Redesigning a minibinder against gamma-glutamylcyclotransferase

The target is a bacterial gamma-glutamylcyclotransferase.

Target sequence: MLYFGYCTLLDVAEMARFCPGAKPAGVAQLTGYQLCFSRYQSDPTGGSCDIVARPGHRMWGLLYEMIPAEYDELDRLAGVDKGHLARIDILVTLADGRRLAVTTYQNPGPAGPFTPTPAYCEPILRGAQAIELPATYIAELNEIIAAHGVSQS

Starting binder sequence: MSLEEILKSATTEEEQLEAAKETVKKFGIDINKDGESETPFFNEDGNLLATLVYTPEINKYALEFYGKVLIISKEKLKKLLKQ

In silico complex, binder last:
Amino acid sequence: MLYFGYCTLLDVAEMARFCPGAKPAGVAQLTGYQLCFSRYQSDPTGGSCDIVARPGHRMWGLLYEMIPAEYDELDRLAGVDKGHLARIDILVTLADGRRLAVTTYQNPGPAGPFTPTPAYCEPILRGAQAIELPATYIAELNEIIAAHGVSQS
Amino acid sequence: MSLEEILKSATTEEEQLEAAKETVKKFGIDINKDGESETPFFNEDGNLLATLVYTPEINKYALEFYGKVLIISKEKLKKLLKQ
């Protein structure tokens, strides 16, 4: 099973803390979506990374090869049982141009913009840099983070 | 309604499932056949209507059309074609 990590799990070390058996399987693009941070409908004091349909935009992410037990662990992290995020299937593009259907998480009922902490954002940027995502995308990540009210110190 | 109009107008999951069914029926796709990862469909004028992508690792199809993507299992697509 393939998982598309676009947030804190861009950081391979962060993934290894939760799912040590998950194997990085290369970078991929998701066209027509943009990263955002959204509040949970069931707990609007909380929130996380999210993806929103946005024509003309694209996201980068890291694919992980995973077993069902590792997906159960990600569901807990994502708060699926609490209605925070839900599994969705998406079509991603590999570096060689092949396209694959893979799974990720999305907020099924966003309750508005969420301001994450700088600590929450650190593995997003660290992971993006470590897996060498394009400099233009890393700049976009910084712009999105700033637009959600995160202090850049 | 033409297949082009069905594909352009399909926004809900139910509409997209119907669009997928009609696409596979019109082009006579053998979903039991192995080895095809990506199949484009063109109208009589040569314009791209849709692309069917198969991901064997999870046994799922993706139908991409007019900036939209429907992802469906091989088993569910077979059921739709029997209707």
């Amino acid at each position: 099973m393939l998982y598309f990590g676009y947030c804190t799990l861009l950081d391979v070390a962060e993934m290894a803390r939760f799912c040590p058996g998950a194997k990085p399987a290369g970078v991929a693009q998701l066209t027509g979506y943009q990263l955002c941070f959204s509040r949970y409908q069931s707990d609007p004091t909380g929130g996380s990374c999210d993806i929103v349909a946005r024509p003309g935009h694209r996201m980068w992410g890291l694919l992980y090869e995973m077993i069902p037990a590792e997906y159960d662990e990600l569901d807990r992290l994502a708060g699926v049982d609490k209605g925070h995020l839900a599994r969705i299937d998406i079509l991603v593009t590999l570096a060689d141009g092949r396209r694959l259907a893979v799974t990720t998480y999305q907020n099924p009922g966003p309750a508005g913009p969420f301001t994450p902490t700088p600590a929450y954002c650190e593995p997003i940027l660290r992971g993006a840099q470590a897996i060498e995502l394009p400099a233009t995308y890393i700049a976009e990540l910084n712009e999105i983070i700033a637009a959600h009210g995160v202090s850049q110190s | 309604m033409s297949l082009e109009e069905i594909l352009k107008s399909a926004t809900t999951e139910e509409e997209q499932l119907e669009a997928a069914k009609e696409t596979v029926k019109k082009f006579g796709i053998d979903i039991n056949k192995d080895g095809e990862s990506e199949t484009p469909f063109f109208n009589e004028d040569g314009n791209l209507l849709a692309t069917l992508v198969y991901t064997p690792e999870i046994n799922k199809y993706a139908l991409e059309f007019y900036g939209k993507v429907l992802i469906i299992s091989k088993e569910k697509l077979k059921k739709l074609l029997k209707q």

All structures and binding outcomes here are computational predictions, not laboratory observations.

1. The binder first receives p.Ser9Asn + p.Ile58Met. Ser9, in helix 1, has no lasting target contact; Ile58, in a loop, rests against target Ala101. With these changes, binding would probably be greatly improved, and the variant becomes the incumbent, the design on which further changes are made. Asn9 stays off the interface, while Met58 reaches target Met1, Leu2 and Val102. Its longer, flexible side chain plausibly suits this nonpolar patch, though the two changes are not tested separately.

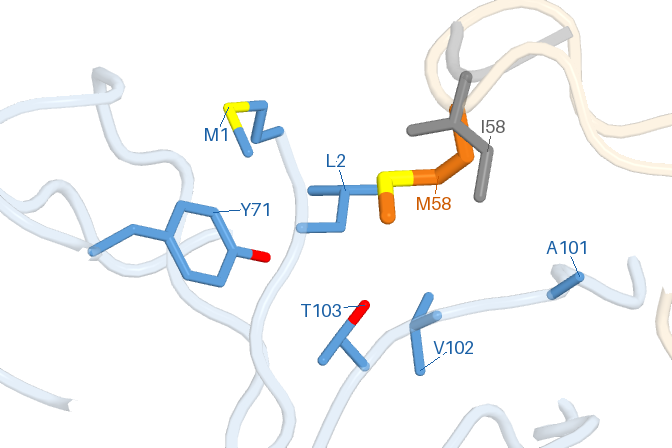
The p.Ile58Met change, with the old side chain gray, the new one orange, and target residues including Met1, Leu2, Ala101 and Val102 blue. The close-ups each come from a single predicted structure, whose polar contacts are dashed; the text goes by what most predictions agree on, which may be fewer bonds.

2. Next comes p.Thr55Ser + p.Met58Glu. Thr55, in strand 2, touches target Leu100 and Ala101 and hydrogen-bonds to the latter's backbone; Met58 covers the nonpolar patch. The complex is predicted to form much less readily, so the incumbent stays. Ser55 preserves threonine's contacts, Glu58 touches target Met1 and Leu2 and hydrogen-bonds to the Leu2 backbone, and binder Lys60 meets target Ala101. Losing target Val102 and placing a charge against nonpolar groups may outweigh these gains.

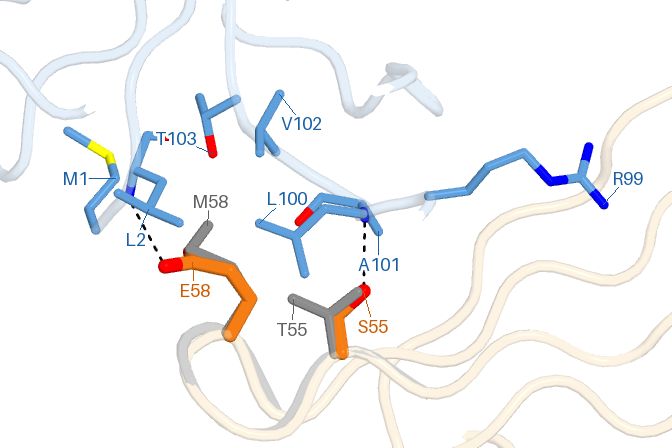
The p.Thr55Ser + p.Met58Glu changes beside target Met1, Leu2, Leu100 and Ala101.

3. In p.Pro40Glu + p.Met58Glu, the same loop methionine is replaced along with a strand 1 proline lacking steady target contact. This form is expected to grip less tightly than the incumbent and is dropped. Glu40 finds no partner, and Glu58 again bonds to target Leu2 but misses Val102. Binder Lys60 adds contact with target Ala101 and a hydrogen bond to target Thr103, apparently too little to replace methionine's packing.

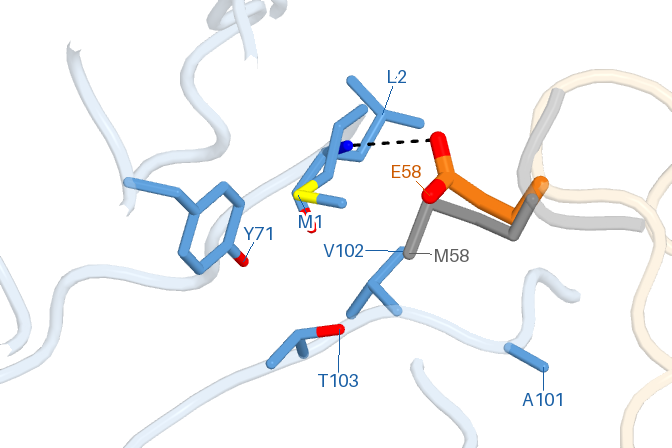
The p.Met58Glu change beside target Met1, Leu2 and Val102.

4. The pair p.Met58Ile + p.Ile71Val restores the original loop residue and shortens Ile71, which lies in strand 4 against target Asp89, Ile90, Leu91 and Ala101. Binding would probably be severely compromised, and neither change is kept. Ile58 reaches only target Ala101, and Val71 only target Asp89 and Ala101. Binder Thr55 and Lys60 also lose packing, suggesting that the shorter side chains together loosen the interface.

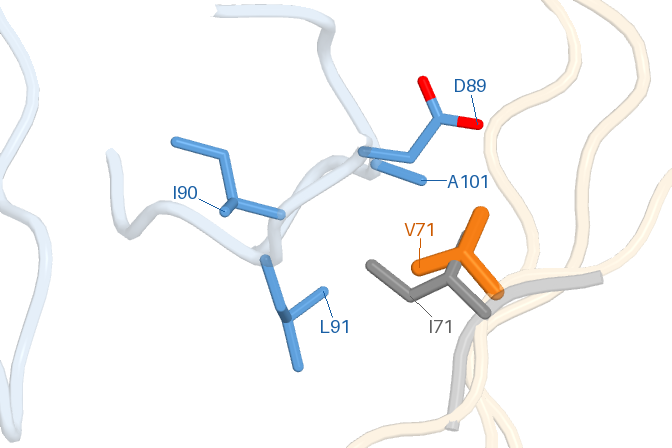
The p.Ile71Val change beside target Asp89, Ile90, Leu91 and Ala101.

5. With p.Met58Leu + p.Glu64Tyr, the binder exchanges its methionine on the nonpolar patch and a strand 3 glutamate salt-bridged to target Arg99. The complex is expected to form far less readily, and the incumbent stands. No reliable bound arrangement emerges, so contacts cannot explain the result, although tyrosine lacks the charge for that bridge.

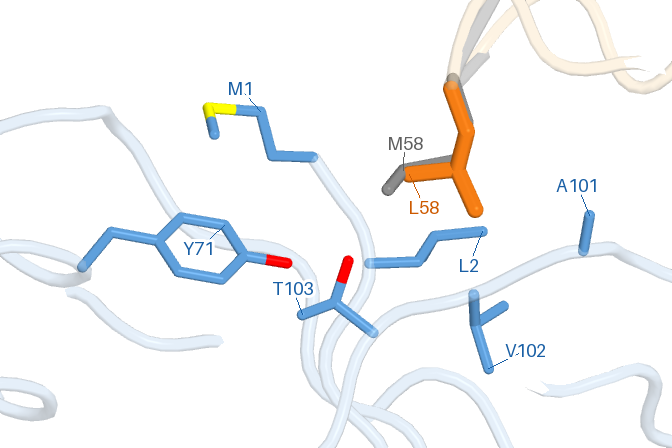
The p.Met58Leu change, laid onto the earlier design's pose, near target Met1, Leu2 and Val102.

6. This step makes p.Glu57Lys + p.Glu64Asp. Loop residue Glu57 forms a salt bridge with target Arg98, as Glu64 does with target Arg99. The new form is predicted to grip more tightly and becomes the incumbent. Lys57 lies against target Leu2 and pairs with target Glu65, Asp64 keeps the Arg99 bridge, and binder Met58 extends its contacts to target Thr103. Lysine may anchor the loop through both its hydrocarbon stem and its charged tip, but either change could contribute.

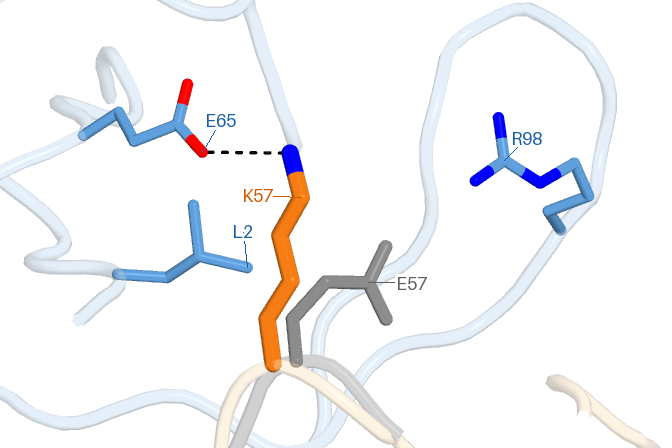
The p.Glu57Lys change beside target Leu2, Glu65 and Arg98.

7. In p.Glu18Lys + p.Ile71Val, Glu18 of helix 2 has no steady target partner, whereas Ile71 touches target Asp89, Ile90, Leu91 and Ala101. Binding would probably be about the same, so the incumbent remains. Lys18 stays off the interface, and Val71 retains target Asp89 and Ile90. The contacts lost with isoleucine's extra carbon seem dispensable here.

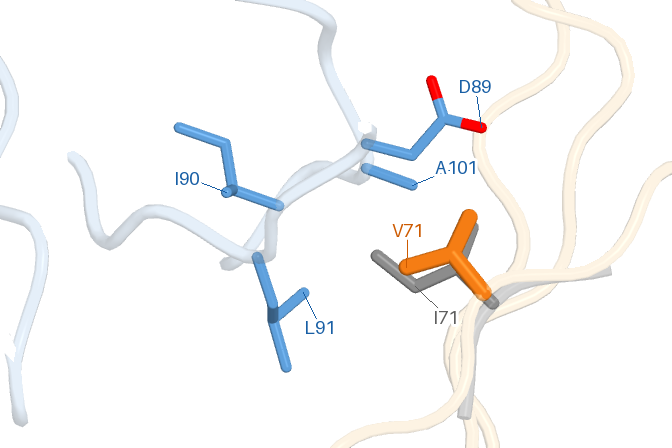
Target Asp89, Ile90, Leu91 and Ala101 around p.Ile71Val.

8. The pair p.Ile71Val + p.Glu75Lys trims the same packing residue and reverses a helix 3 charge outside the interface. The modelled complex forms about as readily, and the incumbent is retained. Val71 again touches target Asp89 and Ile90; Lys75 finds no partner, which may explain why its charge matters little.

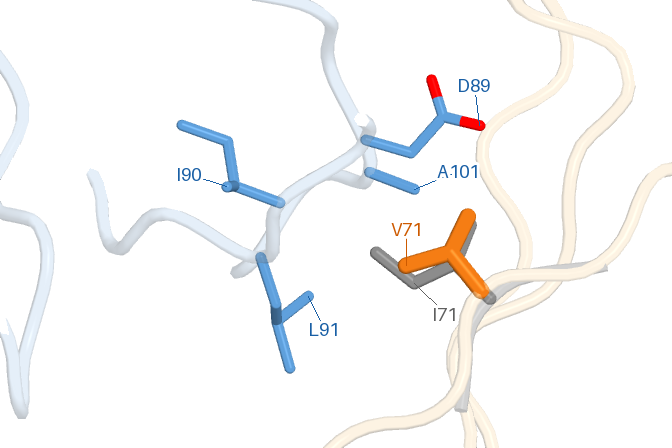
A close view of p.Ile71Val with target Asp89, Ile90, Leu91 and Ala101.

9. Next, p.Gln16Lys + p.Ile71Val combines that trimming with replacement of a helix 2 glutamine lacking lasting target contact. This form is expected to grip about as tightly and is not adopted. Lys16 makes no steady contact, and Val71 keeps target Asp89 and Ile90, again suggesting that a smaller branched side chain suffices.

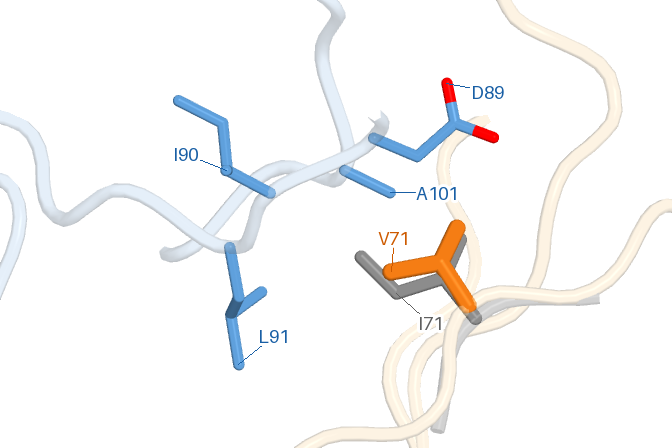
The p.Ile71Val site with target Asp89, Ile90, Leu91 and Ala101.

10. The changes p.Glu38Ala + p.Ala62Leu affect Glu38 in strand 1, salt-bridged to target Arg99, and Ala62 in strand 3, touching target Leu91. Binding would probably be greatly weakened, so both are discarded. The binder cannot be placed with confidence. A missing charge pair and crowding by leucine are both possible causes.

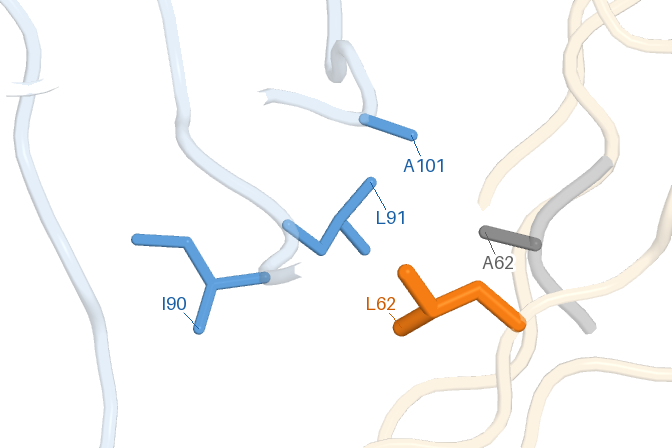
The p.Ala62Leu change beside target Ile90, Leu91 and Ala101.

11. In p.Thr51Ser + p.Ile71Val, the strand 4 packing residue is shortened together with Thr51 of strand 2, which only grazes target Arg99. The complex is predicted to form about as readily, leaving the incumbent in place. Ser51 still brushes Arg99, and Val71 retains only target Asp89. Binder Asp64 gains contact with target Leu91, perhaps offsetting the lost packing.

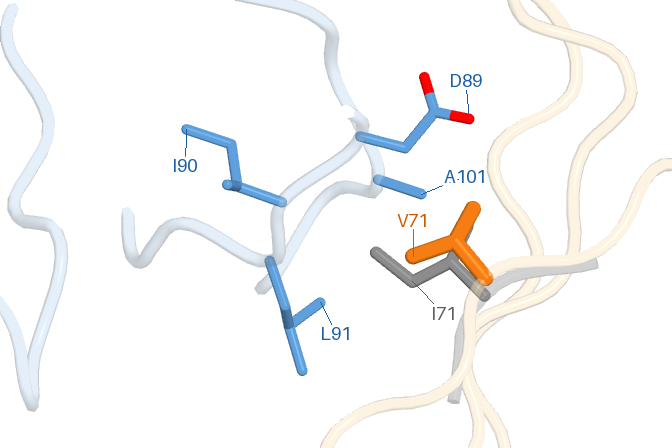
The p.Ile71Val change near target Asp89, Ile90, Leu91 and Ala101.

12. The pair p.Thr51Trp + p.Thr55Phe puts aromatic rings on strand 2, where Thr51 skims target Arg99 and Thr55 meets target Leu100 and Ala101. The modelled form grips far less tightly and is set aside. Its position on the target is uncertain, but the rings may be too bulky, and phenylalanine cannot reproduce threonine's side-chain hydrogen bonding.

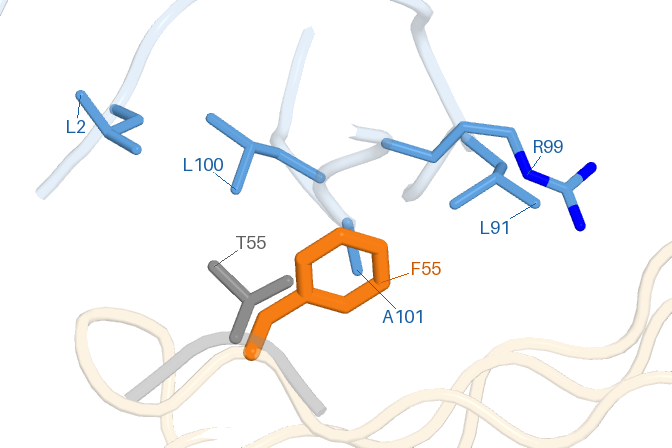
The p.Thr55Phe change, laid onto the earlier design's pose, near target Arg99, Leu100 and Ala101.

13. With p.Thr55Phe + p.Met58Val, the binder replaces the threonine bonded to target Ala101 and the methionine spanning target Met1, Leu2, Val102 and Thr103. Binding would probably be severely compromised, and the incumbent stays. No dependable structure results; phenylalanine may crowd its site while valine falls short of the patch.

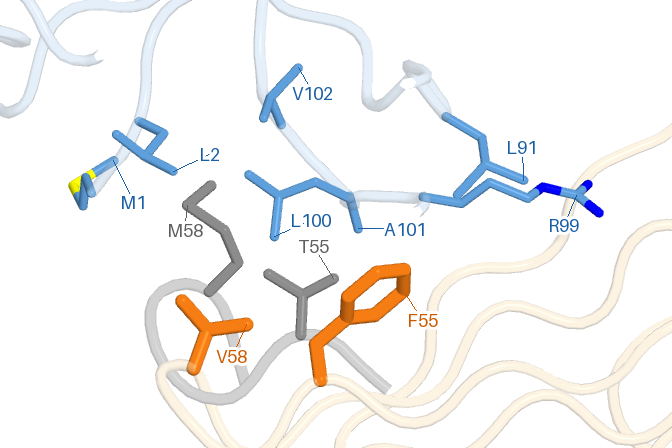
The p.Thr55Phe + p.Met58Val changes beside target Met1, Leu2, Leu100 and Ala101.

14. The changes p.Lys57Leu + p.Asp64Ile put nonpolar residues where salt bridges run to target Glu65 and Arg99, respectively. The complex is expected to form less readily, so neither is kept. Leu57 preserves lysine's contact with target Leu2, and Ile64 touches target Leu91, but both bridges vanish. Binder Val53 and Ala62 also lose target Leu91, and Met58 loses target Thr103. Nonpolar contact seems a poor substitute for these charge pairs.

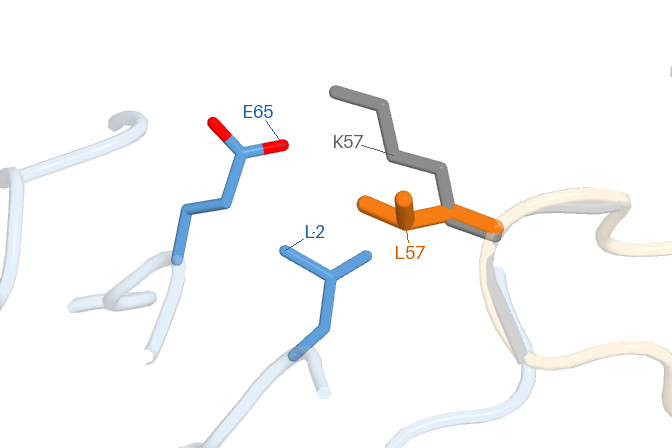
The p.Lys57Leu change beside target Leu2 and Glu65.

15. Next, p.Met58Val + p.Ile71Arg alters the residues covering the target's Met1 patch and its Asp89 to Leu91 stretch. This form is predicted to grip much less tightly and is rejected. Without a trustworthy placement the cause is unclear, though valine may lack reach and arginine may fit poorly against a largely nonpolar surface.

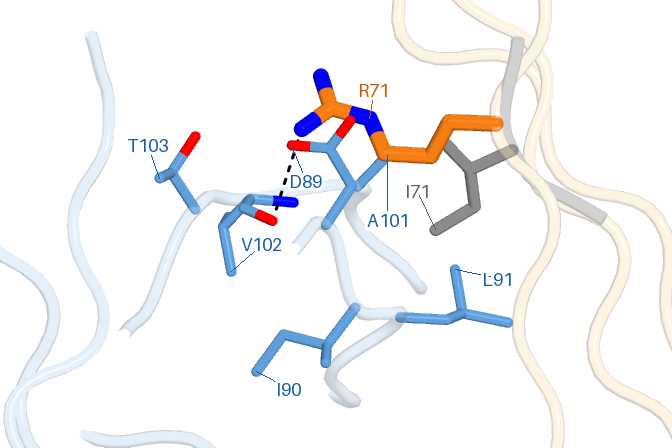
The p.Ile71Arg change beside target Asp89, Ile90, Leu91 and Ala101.

16. In p.Glu38Leu + p.Met58Glu, a salt-bridge partner of target Arg99 is replaced along with the methionine on the nonpolar patch. Binding would probably be much weaker, and the incumbent holds. Leu38 touches Arg99 without pairing with its charge. Glu58 meets target Met1 and Leu2, bonding to the latter's backbone, but misses Val102 and Thr103. Both losses plausibly contribute.

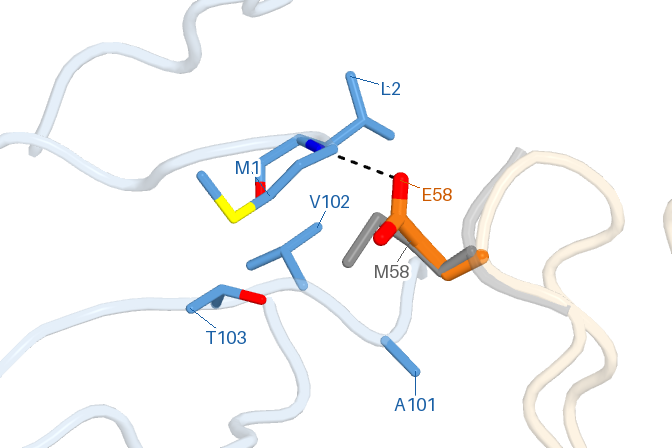
The p.Met58Glu change beside target Met1, Leu2, Val102 and Thr103.

17. The pair p.Glu38Arg + p.Asp64Val replaces both acids that bridge to target Arg99. The complex is predicted to form far less readily, and the changes are dropped. No credible bound geometry is available, but removing both negative charges and adding a positive one could turn attraction into repulsion.

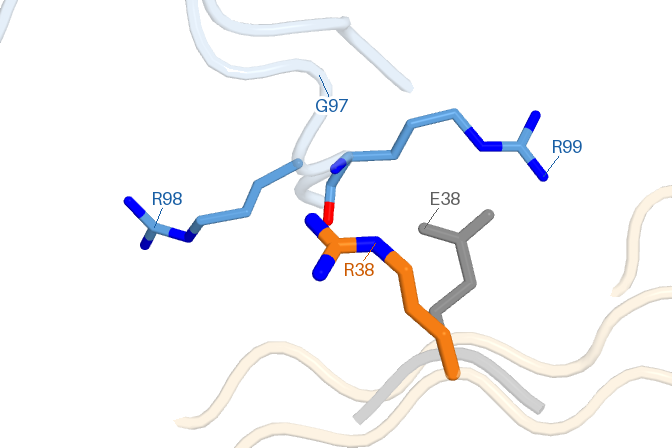
The p.Glu38Arg change, laid onto the earlier design's pose, near target Gly97, Arg98 and Arg99.

The best design is the incumbent from step 6, carrying p.Ser9Asn + p.Glu57Lys + p.Ile58Met + p.Glu64Asp. Its interface is modelled with confidence, and its predicted binding is far better than the starting binder's.

Final binder sequence: MSLEEILKNATTEEEQLEAAKETVKKFGIDINKDGESETPFFNEDGNLLATLVYTPKMNKYALDFYGKVLIISKEKLKKLLKQ

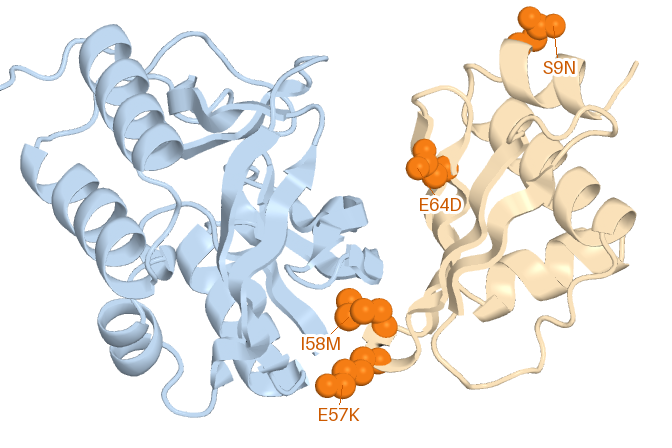
The whole final complex, with the target pale blue, the binder pale orange, and side chains that differ from the start as orange spheres.

The predictions favor a binder loop with methionine at 58, reaching target Met1, Leu2, Val102 and Thr103, and lysine at 57, pairing with target Glu65. They also favor acids at binder positions 38 and 64 for target Arg99; binder Glu36, never varied, pairs with target Arg98. A small hydrogen-bonding residue such as Thr55 suits the backbone of target Ala101, while binder Val53, Ala62, Val69 and Ile71 surround target Leu91 and binder Lys60 bridges to target Asp89. Valine appears tolerable at 71 when Met58 is present, and the lysines tried in the helices offer no evident gain.

Because changes come in pairs, individual penalties remain inferences. The predictions nevertheless argue against shorter or acidic residues at 58, bulky ones at 51, 55 and 62, arginine at 71, and removing the charges that pair with target Arg99 and Glu65.